Target, the MsrB domain of rice chloroplastic peptide methionine sulfoxide reductase B1: DEEWRKRLTKDQYYITRQKGTERAFTGEYWNTKTPGIYHCVCCDTPLFESSTKFDSGTGWPSYYQPIGDNVKCKLDMSIIFMPRTEVLCAVCDAHLGHVFDDGPRPTGKRYCINSASLKLKKT

Starting design, an 89-residue helical minibinder: SPENQLSERDMEAVMRFFRRNGKKLERLLKKEGEEAKREYKRLRKKLGKDNSRSNFIEMLKLFRRVAVKHGEKEVVKSIDELIRFLRSQ

Backbone model:
Amino acid sequence: DEEWRKRLTKDQYYITRQKGTERAFTGEYWNTKTPGIYHCVCCDTPLFESSTKFDSGTGWPSYYQPIGDNVKCKLDMSIIFMPRTEVLCAVCDAHLGHVFDDGPRPTGKRYCINSASLKLKKT
Amino acid sequence: SPENQLSERDMEAVMRFFRRNGKKLERLLKKEGEEAKREYKRLRKKLGKDNSRSNFIEMLKLFRRVAVKHGEKEVVKSIDELIRFLRSQ
């Protein structure tokens, strides 16, 4: 944890290690269309391919499918009586965002991810 | 252990439960004394640290006690169905 504070910006640490959420329409990648692979900003695990990115209209980068098993999910009860499914990096437990069932085909899933948790590696 | 953790299927059932019952449970808990409210906060923290079926069932048991006390038969039925589902996994 001390190492993460040294390696990450204040905003990256807040998002990934303290389960923060960036403001809508303020992150680096909410409207990005550049081909590439989005990696975990903490541990560099590849998390999402740009080909799965879609415009959800929410102001956060959104993906309908992760790469392999590189994310994992947990029940999030932080909002009283409104549980959500938290999405984490499977390798380093970085908080990425949440996943919802209102996404597009083929998966029906919308992975709503904080830009500050990601680093785009352009193809 | 992974077999004790809430699975994706479990979480889907939990989401459906709260969509159906969450507002009523919130209203019932607000009517409760400080003991029930403290227990809910304790259980929520415990579940945040360990996302297990057993910890979530413990929370469901609190909800059940409150629902029974207030005569909410449909909520009790929904809780019992969810507990049975979670235990069958």

The site on the target consists of strand residues C73, K74, L75, R84 and T85, and loop residues M77, S78, I80, F81, P83, D101 and K109. At the start, binder residues L6, M11, V14, N51 and F56 gather around target L75, while binder M15 lies across target P83, R84 and T85. Binder F18, L25, E26, L29, Y40 and F63 surround target F81. All structures and outcomes here are computed, and none comes from a measurement. Swaps always refer to the binder, and each candidate is built on the best design so far.

The first candidate is M11E/K31M/N51L, and its predicted hold on the target is far looser. Beforehand, M11 in helix 1 rests on target C73, K74, L75 and T85, and loop residue N51 hydrogen-bonds to the backbone of target L75. K31 has no lasting contact. The candidate cannot be placed on the target with confidence, so there are no new contacts to read. A charge beside a leucine and a lost hydrogen bond are both plausible costs. The starting design stays.

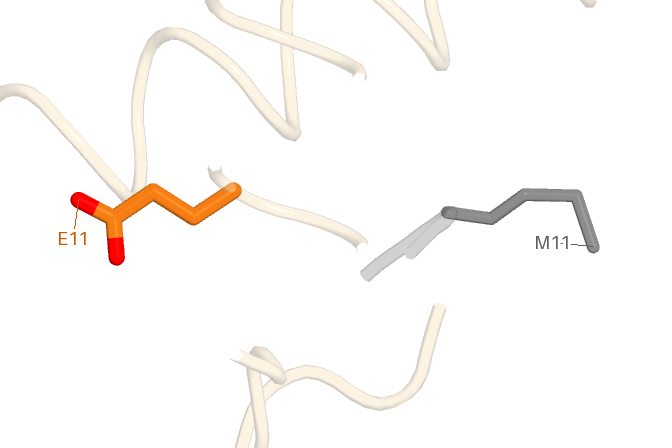
M11E with the old binder laid onto the new pose, old side chain gray and new orange; target residues would be blue, but none is near enough to draw. Dashes in these pictures mark polar contacts in a single prediction; a bond that most other predictions lack is treated as absent in the text.

Applied to the starting design, M15L is about neutral for predicted binding. In helix 1, leucine keeps target P83 and R84 but no longer reaches T85. Elsewhere, binder F56 picks up target M77, while the E12 salt bridge to target K109, the N51 hydrogen bond and the M11 contact with target C73 drop out. A shorter hydrophobic side chain seems adequate here, but the swap is not kept.

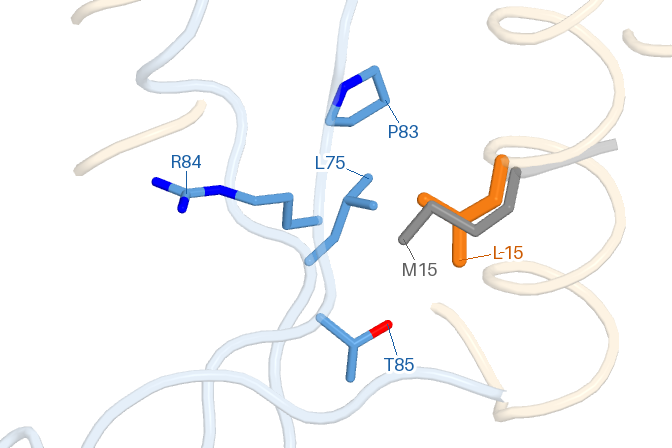
M15L beside target L75, P83, R84 and T85.

Should M11Y/F18Y/G48Y be made, recognition of the target is expected to deteriorate sharply. F18 in helix 1 normally sits against target M77, F81 and P83, and G48 in helix 2 just grazes target K74. No reliable pose emerges with the tyrosines. Rings at 11 and 48 may crowd the strand, or a hydroxyl at 18 may suit its nonpolar neighbors poorly. None is carried forward.

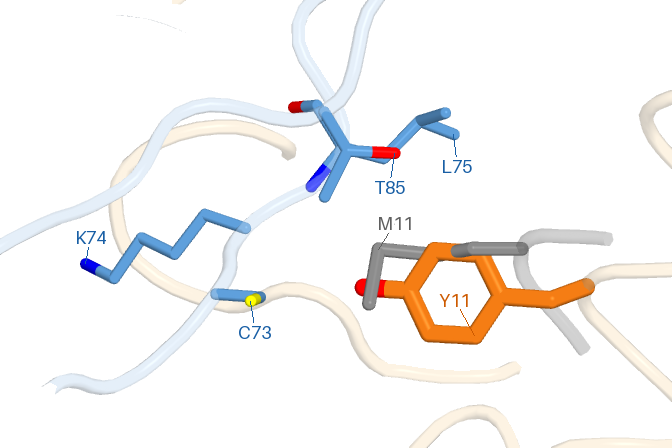
M11Y with target C73, K74, L75 and T85.

With L47I/N51E, the binder is predicted to bind worse. L47 in helix 2 only brushes target L75 and M77, whereas N51 lies against target K74 and L75. The new pose is uncertain. Glutamate cannot donate a hydrogen bond as asparagine can, and a beta-branched isoleucine is less comfortable in a helix, so either swap could contribute. Both are dropped.

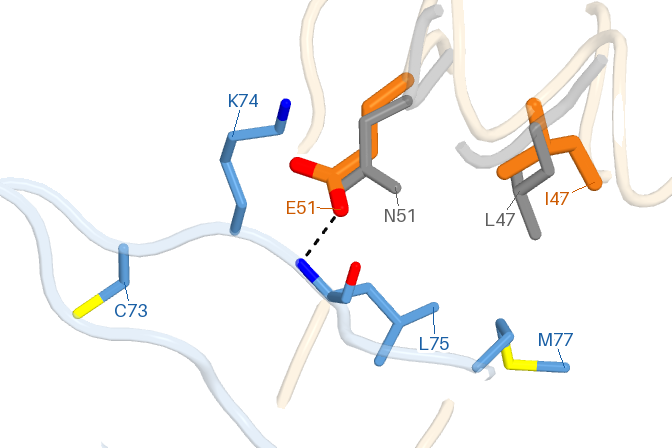
N51E and L47I near target C73, K74, L75 and M77.

The next swap is Y40L, and the modelled hold becomes tighter. Tyrosine at this helix 2 position leans on target F81. Leucine meets target I80 instead, and binder R44 also gains contact with I80. The likely explanation is that the smaller aliphatic side chain lets helix 2 fit more closely against this hydrophobic loop. This becomes the best design so far.

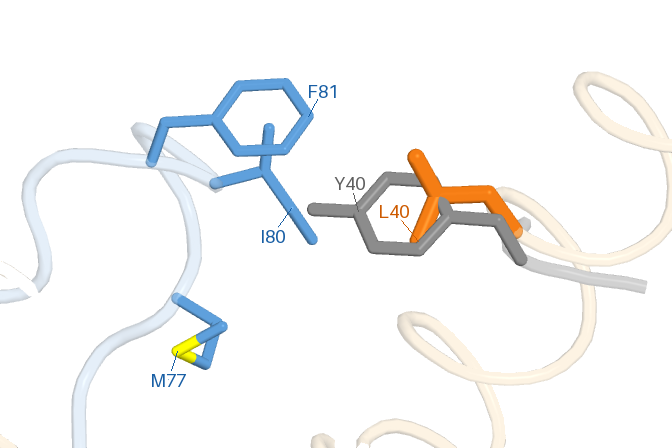
Y40L with target M77, I80 and F81.

On that background, M11E/V14I disfavors predicted binding. Glutamate at 11 keeps target L75 and even hydrogen-bonds to its backbone, but gives up methionine's contacts with target C73 and K74. Position 14 in helix 1 touches L75 either way. Binder L6 also loses target L75, and L40 slips from target I80 to F81. The new hydrogen bond apparently does not repay the lost packing, and neither swap is kept.

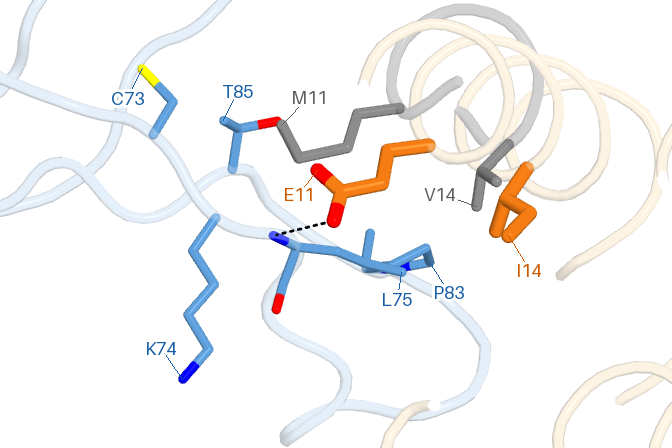
M11E and V14I with target C73, K74, L75, P83 and T85.

Make E12R/R87K, and computed recognition deteriorates. E12 in helix 1 is by now only in glancing contact with target K109, and arginine there finds no steady partner. Position 87 in helix 4 has none before or after. Losing a weak charge attraction may matter, as may binder M59 coming off target M77. The Y40L design stays.

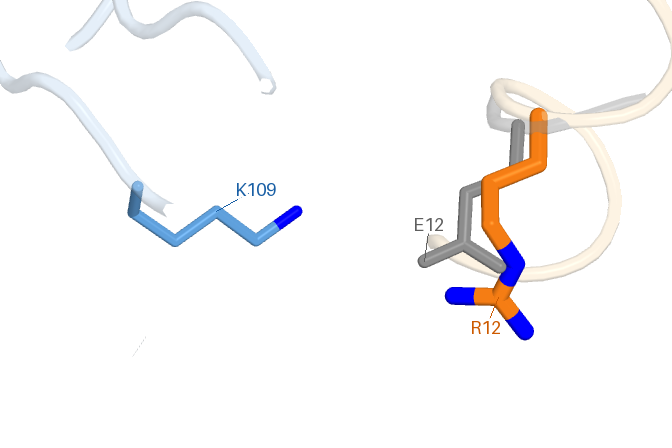
E12R and target K109.

If L29M/R44H/N51L is made, the binder is expected to bind about equally well. M29 in helix 1 keeps leucine's contact with target F81. In helix 2, H44 retains arginine's contact with target I80 and hydrogen bond to the S78 backbone, and trades packing on M77 for a bond to its backbone. L51 loses the hydrogen bond to target L75 but lies against L75 and M77. Gains and losses may cancel, and the swaps are not kept.

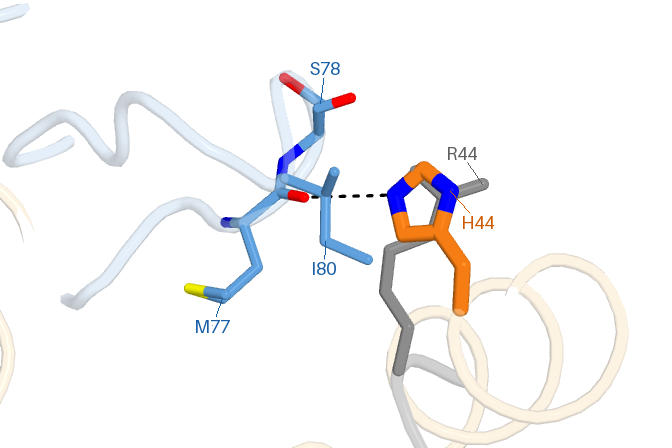
R44H beside target M77, S78 and I80.

For M15Y/R44F, the predicted hold is far looser. M15 had covered target P83, R84 and T85, while R44 touched target M77 and I80 and bonded to the S78 backbone. No trustworthy pose remains. Phenylalanine's side chain cannot make that bond, and either rigid ring might fit badly where a flexible chain lay. The candidate is set aside.

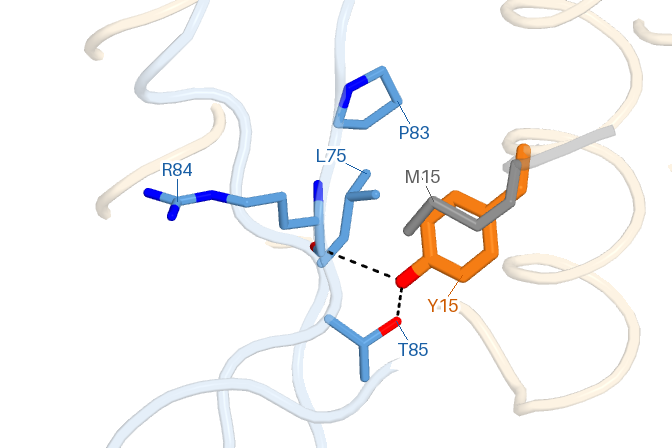
M15Y with target L75, P83, R84 and T85.

Applied alone, F63W disfavors modelled binding. Phenylalanine in helix 3 touches target F81. Tryptophan reaches I80 as well, but binder M59 loses target M77. The larger ring probably disturbs the packing around it, a reminder that an added contact need not be a gain. F63 stays.

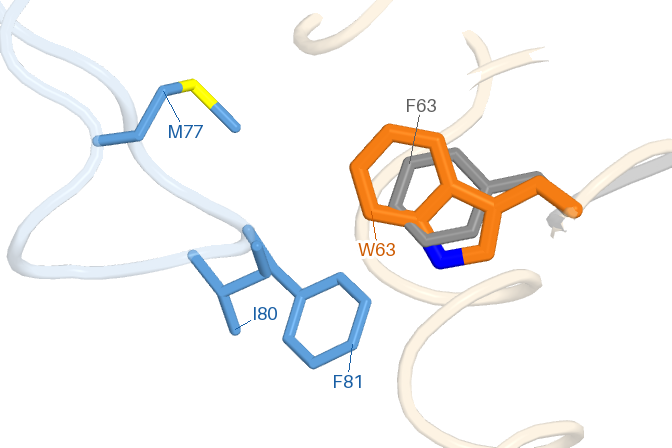
F63W with target M77, I80 and F81.

Should E8M/E12R be made, recognition is predicted to improve slightly. E8 in helix 1 has no stable contact, whereas methionine reaches target C73. R12 ends up near target K109, positive beside positive. The added nonpolar contact may outweigh that repulsion, although neither swap is tested alone. Both are carried forward.

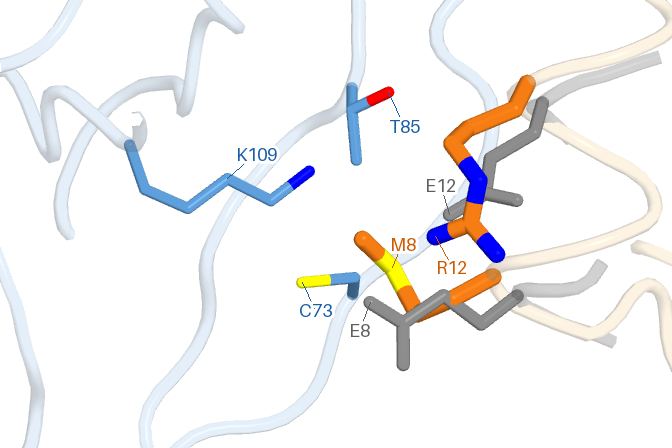
E8M and E12R with target C73, T85 and K109.

Add M15L/L29M/M59V, and the binder is predicted to bind better. L15 keeps only P83 of methionine's target partners, M29 stays on target F81, and V59 in helix 3 scarcely reaches target M77, which M59 had rested on. Binder L47 now meets M77, while L40 loses target I80. These contacts do not explain the gain. All three swaps join the best design so far.

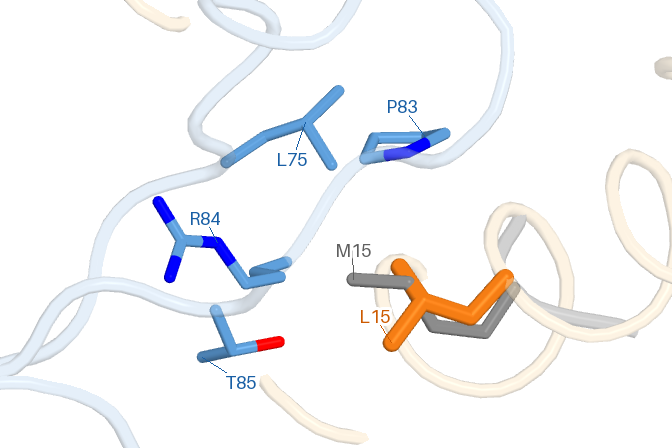
M15L near target L75, P83, R84 and T85.

The candidate R44S/G48W/N51W has a much looser computed hold. Going in, R44 hydrogen-bonds to the backbone of target M77 and S78, the G48 backbone bonds to target K74, and N51 bonds to the target L75 backbone. The variant has no dependable pose. Serine may be too short to stand in for arginine, and the tryptophans too large for such a close approach. Nothing is kept.

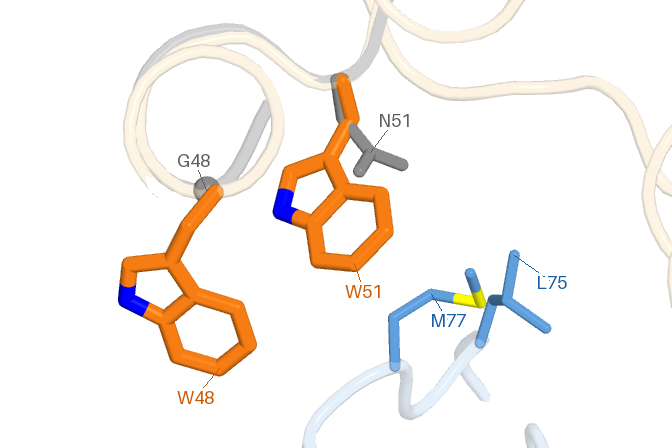
N51W and G48W with target L75 and M77, the old binder laid onto the new pose.

Applied to the best design so far, V14I/L47V/V59M slightly favors predicted binding. I14 stays on target L75. The restored M59 reaches target M77 again as the shorter V47 draws back from it, so these positions may share the job of covering M77. Binder L40 regains target I80, and M11 loses target T85. The swaps are kept.

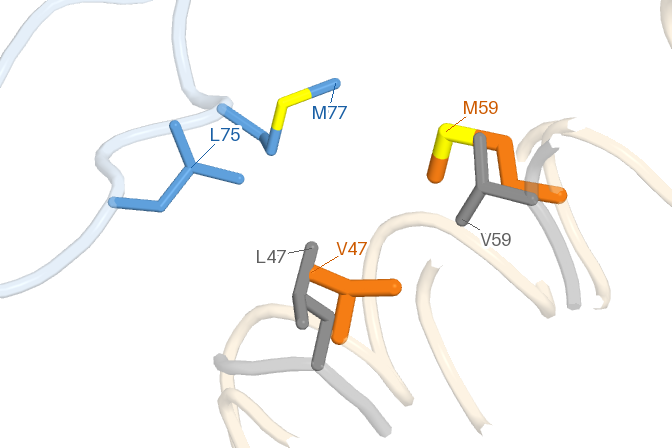
L47V and V59M with target L75 and M77.

With M11E/R44H/R87K, modelled recognition deteriorates greatly. E11 again exchanges target C73 and K74 for a hydrogen bond to the L75 backbone, and binder M8 and L6 lose target C73 and L75, respectively. H44 keeps target I80 and bonds to the M77 and S78 backbone, while K87 stays out of contact. Since R44H appears earlier in a neutral candidate, M11E is the likeliest cause, though it is not isolated. The candidate is dropped.

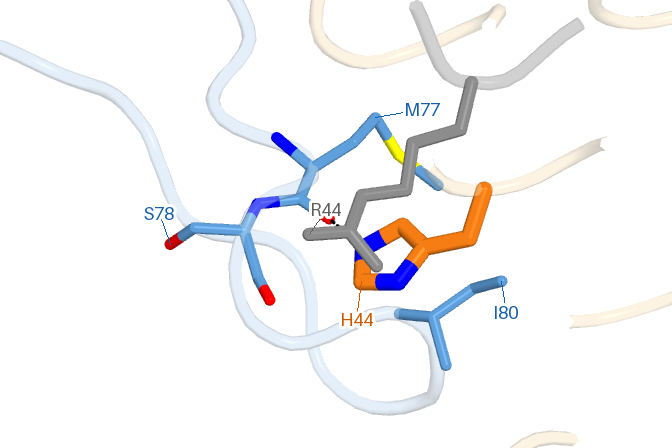
R44H with target M77, S78 and I80.

The best design overall carries E8M/E12R/V14I/M15L/L29M/Y40L/L47V. Its interface is confidently modelled, and it is predicted to bind far better than the start.

Its sequence: SPENQLSMRDMRAILRFFRRNGKKLERLMKKEGEEAKRELKRLRKKVGKDNSRSNFIEMLKLFRRVAVKHGEKEVVKSIDELIRFLRSQ

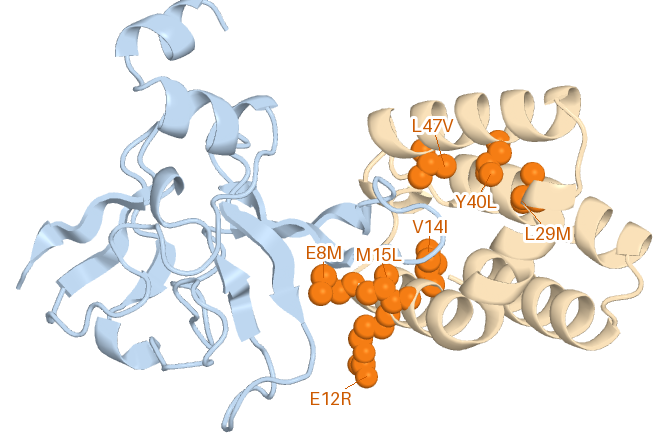
The final complex, target pale blue and binder pale orange, with side chains that differ from the start as orange spheres.

The predictions favor a mostly hydrophobic binder face that follows the target from C73 to T85. At the strand end, that means methionines at binder positions 8 and 11 over target C73, with binder L6, I14 and F56 around target L75. Along the loop, binder F18 and M59 cover target M77, and binder F18, L25, M29 and F63 enclose target F81. Leucine or methionine at 15 serves for target P83. The clearest single preferences are leucine over tyrosine at 40, facing target I80, and phenylalanine over tryptophan at 63. Binder N51 and R44 can offer hydrogen bonds to the target backbone, although leucine and histidine there are tolerated in one combination.

The predictions disfavor every candidate with glutamate at 11, and every candidate that brings new aromatic bulk to 11, 15, 44, 48 or 51. Those swaps all come in groups, so the blame on any one is tentative, but the pattern points to medium-sized aliphatic side chains around the existing phenylalanines, without a charge at 11 or additional large rings.